Engineer: The target is a cystatin domain-containing protein from Acrobeloides nanus, possibly just one domain of it: MNKRLYALFLFSVFCWYNIFVSGQCSLPGGICNQDPNSTEFQNVLKLALDEFNTKEQKNCDCLYETISVSNVSSQVVAGLLWRFEAVVAPNCDKGVQPQAYNFTVWIKVNGEAPEITWTPA

The starting binder is a nanobody: QVKLEESGGGLVQAGRSLRLSCAASEHISSFFLMGWFRQAPGKERESVAVIATTNGRTSYADSVKGRFTISRDNAKKTLYLQMNSLKPEDTAVYYCAAIYLDDPTTTSWGQGTQVTVSS

Folding the sequences together gives this model.
């Protein structure tokens, strides 16, 4: 949805403009929606899943994988800050119910490891 | 690993301009992010300007906003920093940095170029 096309969505989406949450995408440091299928995001997703599996995996032969990914955005700050929601489930344990998490991945340029966190959605 | 080579530093009077260049050994499309960093003696390295290489969006340190401009030339595999209205406080070694698209856990650094701004 284009943030500059307010007139097309006067009734139902008028109050959802990113202006109220943070800076607009066109501004320096603004939040921009991103294509979940992009190569950039897929590399970020791999980082997040690797860290998630490192910390949350209970069976070393059974990896958590994404069922779906949504609400992908990024922000250029002191690095590149990504946010997304992912529904994950282990690929071999059918008894574990899929779980949704909000992920944050901060890729820093200063030589420090990326900061990767998640909270239940 | 990419080789990054900075040039364009030197001694300059306050109020004048310099343009730094950073030549990369690989296409800019290999990276998520490139940027300029600086380190003054006895201080930690700090971010000056960064560019998200896939969509061209930028961010600047507050101390350089409106004076410095980061840009790139993909055909020349070169990152630039245009530094206008230089101040003695801008004196530092300036470093080019890049983060690979396929390995965002490691920052590649150039050797640095000295910028000295005299009053």
């Amino acid at each position: 949805m284009n943030k500059r096309l307010y007139a097309l969505f006067l009734f139902s989406v008028f109050c959802w403009y990113n202006i109220f949450v943070s800076g607009q995408c066109s501004l320096p440091g603004g939040i921009c929606n991103q294509d979940p299928n992009s190569t950039e995001f897929q590399n970020v997703l791999k980082l997040a899943l690797d860290e998630f599996n490192t910390k949350e995996q209970k069976n070393c032969d059974c990896l958590y994988e994404t069922i779906s990914v949504s609400n992908v955005s990024s922000q250029v700050v002191a690095g590149l800050l990504w946010r997304f929601e992912a529904v994950v489930a282990p690929n071999c344990d059918k008894g574990v119910q899929p779980q949704a998490y909000n992920f944050t991945v901060w890729i820093k340029v200063n030589g420090e490891a990326p900061e990767i966190t998640w909270t239940p959605a | 690993q990419v080789k990054l080579e900075e040039s364009g530093g030197g001694l300059v009077q306050a109020g004048r301009s310099l343009r730094l260049s950073c030549a990369a050994s690989e296409h800019i499309s290999s990276f998520f992010l490139m940027g300029w960093f600086r380190q003054a003696p006895g201080k930690e390295r700090e971010s000056v300007a960064v560019i998200a290489t896939t969509n061209g969006r930028t961010s600047y340190a507050d101390s350089v906003k409106g004076r410095f401009t980061i840009s790139r030339d993909n055909a020349k595999k070169t990152l630039y920093l245009q530094m206008n209205s230089l101040k003695p406080e801008d004196t530092a070694v300036y470093y080019c940095a890049a983060i690979y698209l396929d390995d965002p856990t490691t920052t590649s650094w150039g050797q640095g170029t000295q910028v000295t701004v005299s009053s």

Where is the site?

Analyst: It spans a target helix around E40 to L47, strands carrying V76, L80 and I107, and nearby loops. Numbering is sequential along each chain. All structures and binding outcomes here are computed predictions, not measurements.

Engineer: Does the S59R variant hold the target more tightly?

Analyst: Seemingly not; its predicted grip loosens. Neither version of this CDR2 position yields a reliable placement on the target, so contacts cannot explain why.

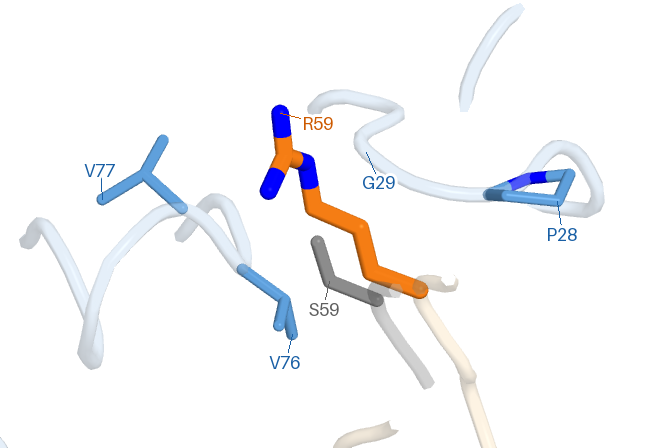
S59R near target P28, G29, V76 and V77, with the old side chain gray, the new orange and target residues blue. Throughout, dashed lines are the polar contacts of just the one model drawn; the description keeps to bonds found in a majority of the models.

Engineer: If the starting design acquires F32Y in CDR1, which way does binding move?

Analyst: Probably nowhere; the prediction stays flat. The binding arrangement remains uncertain, and F32 stays.

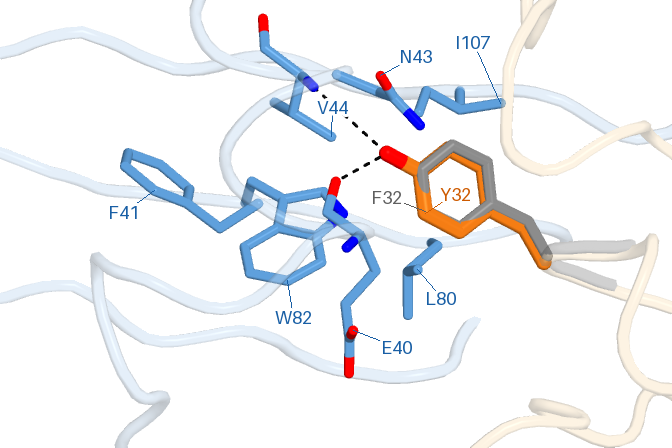
F32Y near target E40, V44, L80 and W82.

Engineer: What does P104L in CDR3 do to the strength of the complex?

Analyst: It greatly strengthens the modelled complex and is kept. The previously unsettled binder now rests L104 against target N43, V44, L47 and I107. Leucine plausibly fills this largely hydrophobic patch between helix and strand, and removing proline may also free the loop.

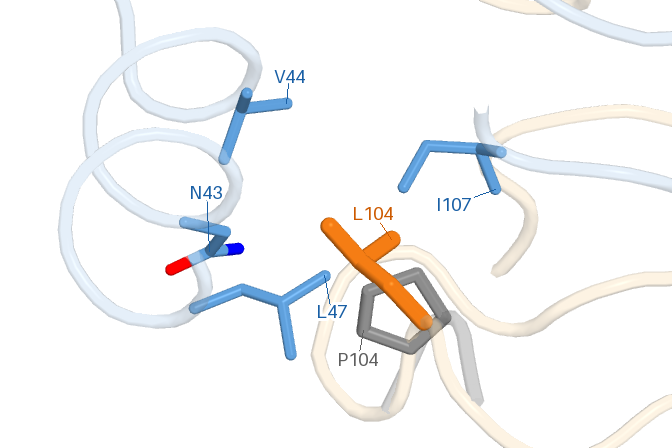
P104L near target N43, V44, L47 and I107.

Engineer: Does adding S59E and L104Y tighten the hold?

Analyst: Seemingly not; the predicted grip loosens sharply, so both are dropped. Binder S59's hydrogen bond to the target V76 backbone and L104's packing give way to an uncertain placement. Tyrosine may be too bulky, but either edit could be responsible.

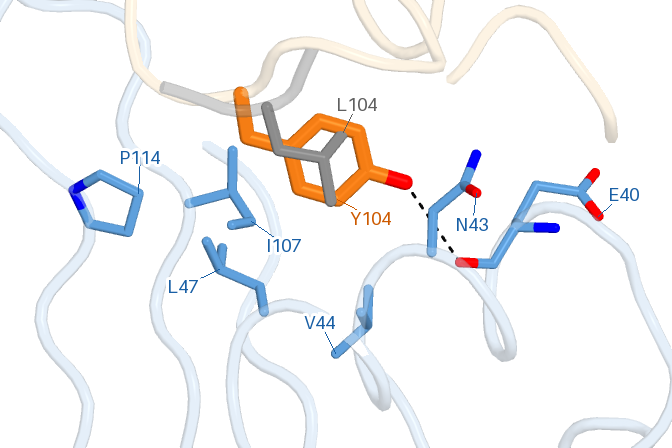
L104Y near target N43, V44, L47 and I107.

Engineer: If the best design so far acquires N55D, where does binding go?

Analyst: Upward, by prediction, and the edit is kept. This CDR2 residue only grazes target Q34 before and after, so contacts don't explain the gain.

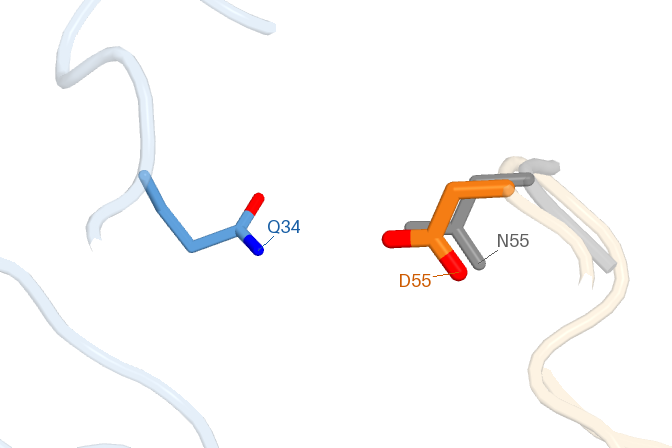
N55D near target Q34.

Engineer: What does T58F do to the complex?

Analyst: Nothing notable is predicted, so T58 stays. Its backbone hydrogen bond to target G29 gives way to glancing contact with P28, G29 and V76. New packing between binder L33 and target I107 may compensate.

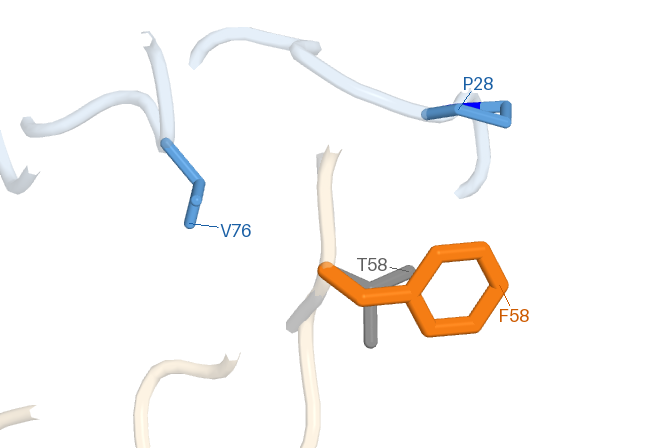
T58F near target P28 and V76.

Engineer: Does the R57K variant hold on more tightly?

Analyst: Apparently not; its modelled grip loosens, and R57 stays. This CDR2 arginine lies against target C25, C32 and V76 and hydrogen-bonds to S74's backbone and side chain. Lysine keeps only the cysteine contacts, although binder D55 gains a hydrogen bond to target Q34. Positive charge alone seems insufficient.

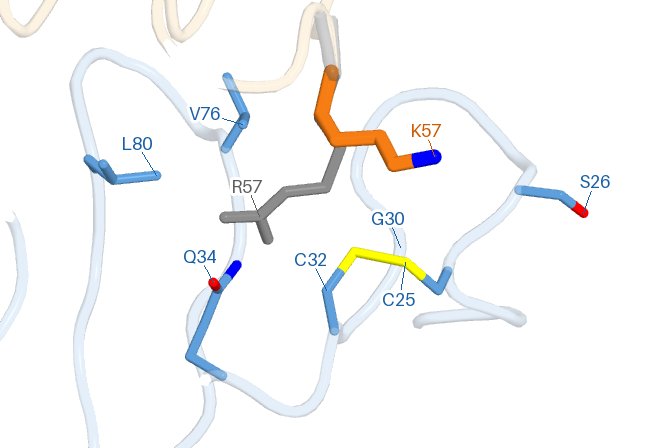
R57K near target C25, C32, Q34 and V76.

Engineer: Suppose CDR3 acquires D102S and T107N. Which way does binding move?

Analyst: Probably nowhere; predicted binding is level, and neither is kept. Binder position 102 skims target N43 either way. Binder position 107 still touches target V109, while its hydrogen bond shifts from the G111 backbone to that of V109, perhaps an even trade.

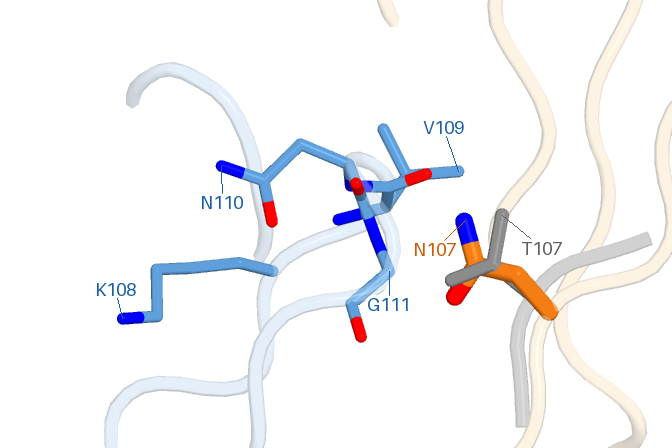
T107N near target V109, N110 and G111.

Engineer: What do T54S and D55N together do to the complex?

Analyst: They weaken it in the prediction and are dropped. Serine keeps binder T54's hydrogen bond to target E40 but loses the packing. D55N still grazes target Q34 but undoes an earlier gain, which alone could account for the decline.

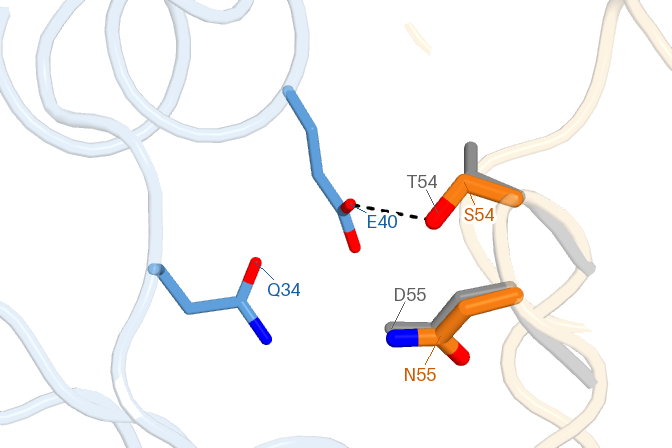
T54S and D55N near target Q34 and E40.

Engineer: Does T54V give a tighter hold?

Analyst: Seemingly not; the computed grip stays similar, and T54 remains. Valine preserves the packing against target E40 without the hydrogen bond, while binder L33 gains contact with target I107. That bond appears dispensable.

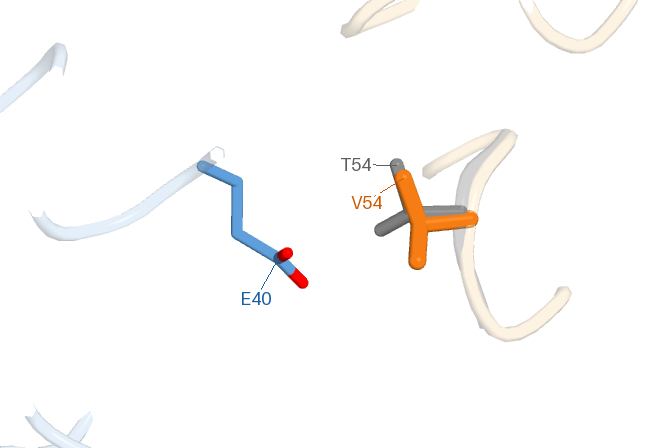
T54V near target E40.

Engineer: If the best design so far now acquires F32Y, where does binding move?

Analyst: Downward, the prediction says, so F32 stays. Phenylalanine nestles among target E40, V44, L80, W82 and I107. Tyrosine hydrogen-bonds to W82 but loses V44, and binder A52 leaves target L80. The hydroxyl may disturb a mostly hydrophobic fit that was not established in the earlier trial.

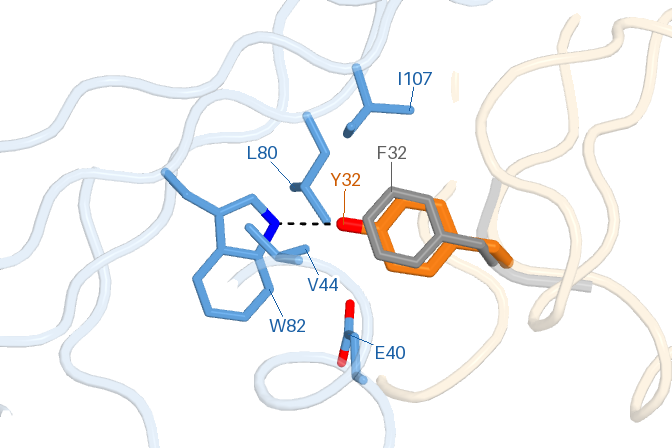
F32Y near target E40, V44, L80, W82 and I107.

Engineer: What do L101R and L104V do to the complex?

Analyst: They greatly weaken the modelled complex, and neither is kept. Binder position 101 trades packing on target T39 and E40 for a salt bridge to E40, keeping its backbone bond to N43. Binder V104 retains only target I107. Binder F32, V50 and A52 also lose contacts, though S59 gains target V77. Lost packing may outweigh the charge pairing, but each edit's share is unclear.

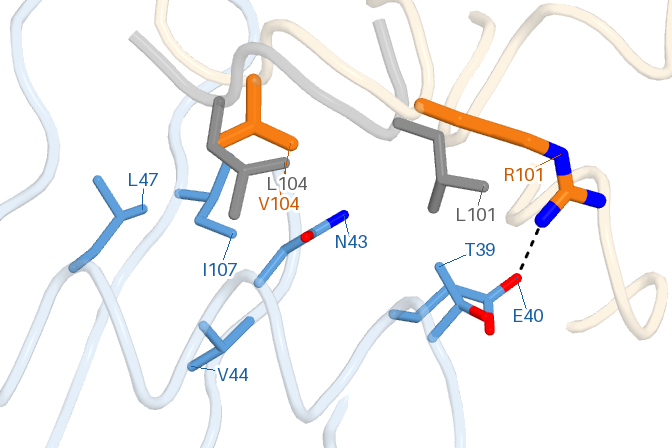
L101R and L104V near target T39, E40, N43 and I107.

Engineer: Does a variant with V50Y and T105L hold more tightly?

Analyst: Seemingly not; its predicted grip is similar, so neither is adopted. In CDR2, Y50 keeps target A78, exchanges V76 for G79 and V109, and hydrogen-bonds to the K108 backbone. In CDR3, L105 adds target L47 to P114. Binder A52 loses target L80, so gains and losses may cancel.

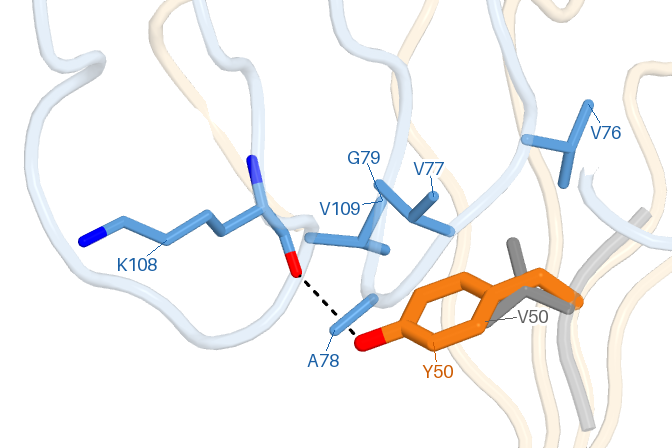
V50Y near target V76, A78, K108 and V109.

Engineer: With L104V alone, which way does binding move?

Analyst: Downward, as modelled, so L104 stays. Valine touches target L47 and I107 but loses N43 and V44, suggesting it is too short to span the patch.

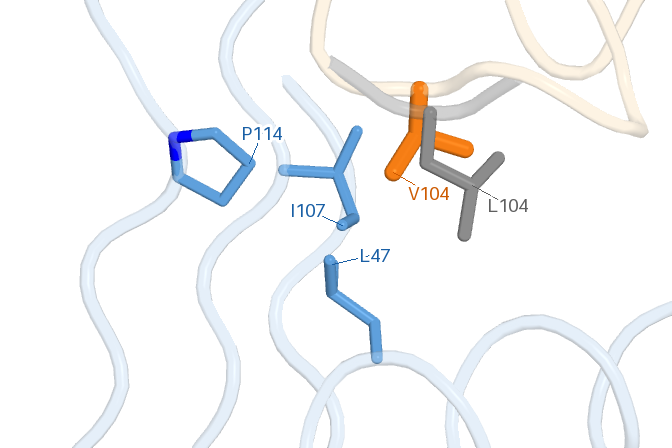
L104V near target L47, I107 and P114, with the old binder laid onto the new pose.

Engineer: What do L33V and Y100R do to the complex?

Analyst: They are predicted to strengthen it, and both are kept. In CDR1, the smaller V33 retains target G79 and V109 but gives up L80. In CDR3, position 100 has no consistent target contact either way. The contacts don't explain the gain, and neither edit can take sole credit.

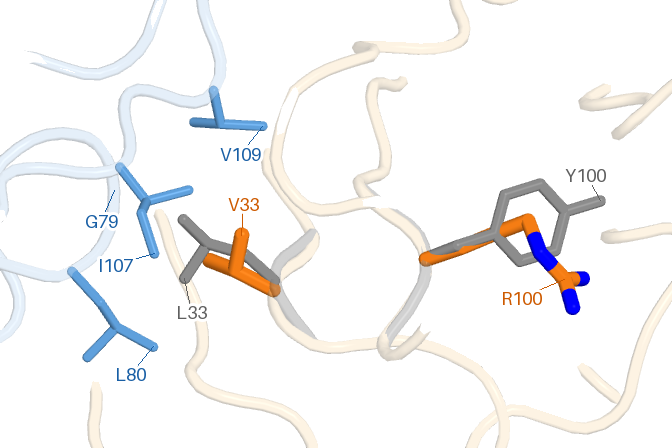
L33V and Y100R, with target G79, L80, I107 and V109.

Engineer: Does the R57Y variant hold on more tightly?

Analyst: Seemingly not; its computed grip loosens greatly, and R57 stays. Tyrosine lies against target C25 and C32 but loses V76 and the S74 hydrogen bonds. Binder V33, F37 and T58 lose contacts too, though D55 bonds to target Q34. As with lysine, arginine's branched hydrogen-bonding tip seems hard to replace.

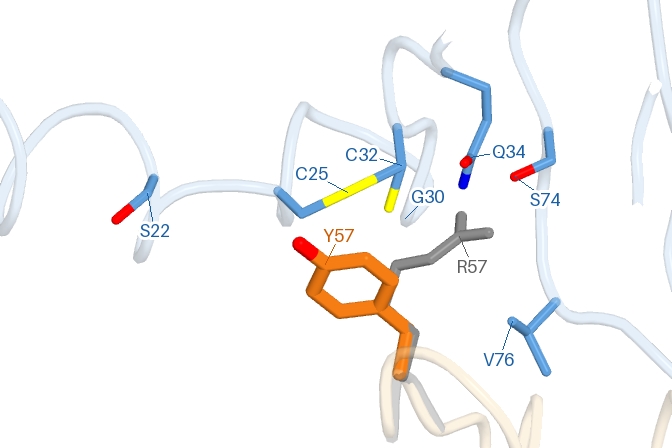
R57Y near target C25, C32, S74 and V76.

Engineer: If the best design so far acquires F32W, where does binding go?

Analyst: Steeply downward, by prediction, so F32 stays. Tryptophan keeps target L80, W82 and I107 but loses E40 and V44 on the helix. Binder V33 and L101 lose target G79 and E40, respectively. The larger ring may wedge the surfaces apart.

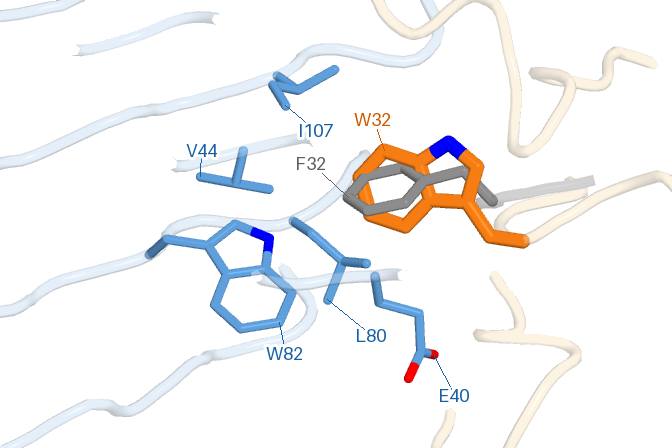
F32W near target E40, V44, L80, W82 and I107.

Engineer: What does A98I do to the complex?

Analyst: Nothing notable is expected, and A98 stays. Either side chain at this CDR3 position merely brushes target V109, so the extra bulk seems to go unused.

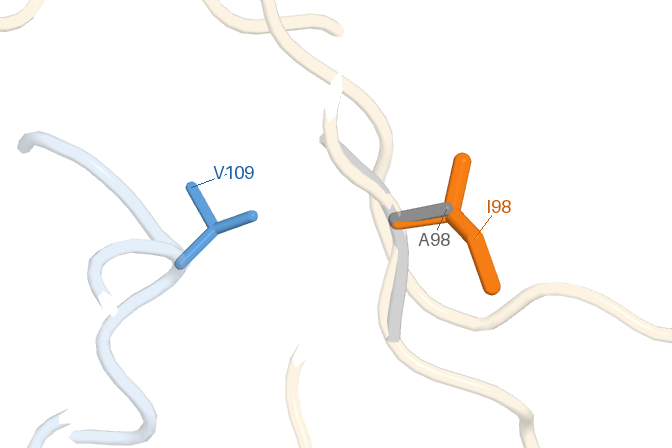
A98I near target V109.

Engineer: Which design comes out best overall?

Analyst: The one carrying L33V, N55D, Y100R and P104L, which has a confidently modelled interface and far better predicted binding than the start: QVKLEESGGGLVQAGRSLRLSCAASEHISSFFVMGWFRQAPGKERESVAVIATTDGRTSYADSVKGRFTISRDNAKKTLYLQMNSLKPEDTAVYYCAAIRLDDLTTTSWGQGTQVTVSS

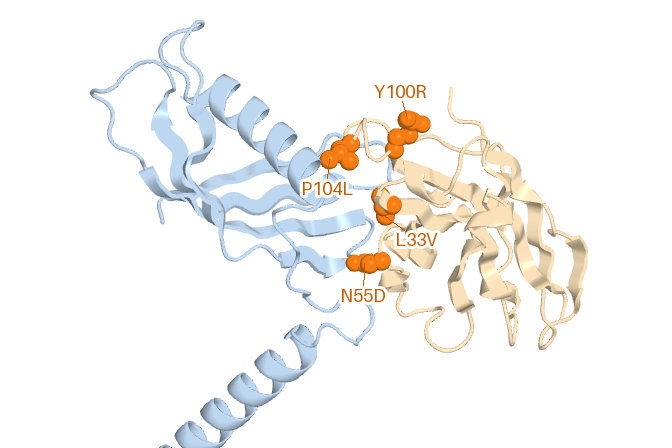
The whole final complex, with the target pale blue, the binder pale orange and side chains that differ from the start as orange spheres.

Engineer: What does this target want from a binder?

Analyst: The predictions favor well-sized hydrophobic side chains bridging its helix and strands: binder L104 against target V44, L47 and I107, and binder F32 against target V44, L80, W82 and I107. They also favor binder R57 hydrogen-bonding to target S74. Around these, binder T54 and L101 meet target E40, while binder V33, F37, V50, I99 and T107 surround target V109. Binder D55 and the V33 and R100 pair are favored for unclear reasons.

On the binder, the predictions argue against proline or valine at 104, tyrosine or tryptophan at 32, and lysine or tyrosine at 57. They favor preserving close packing over giving it up for a new hydrogen bond or salt bridge.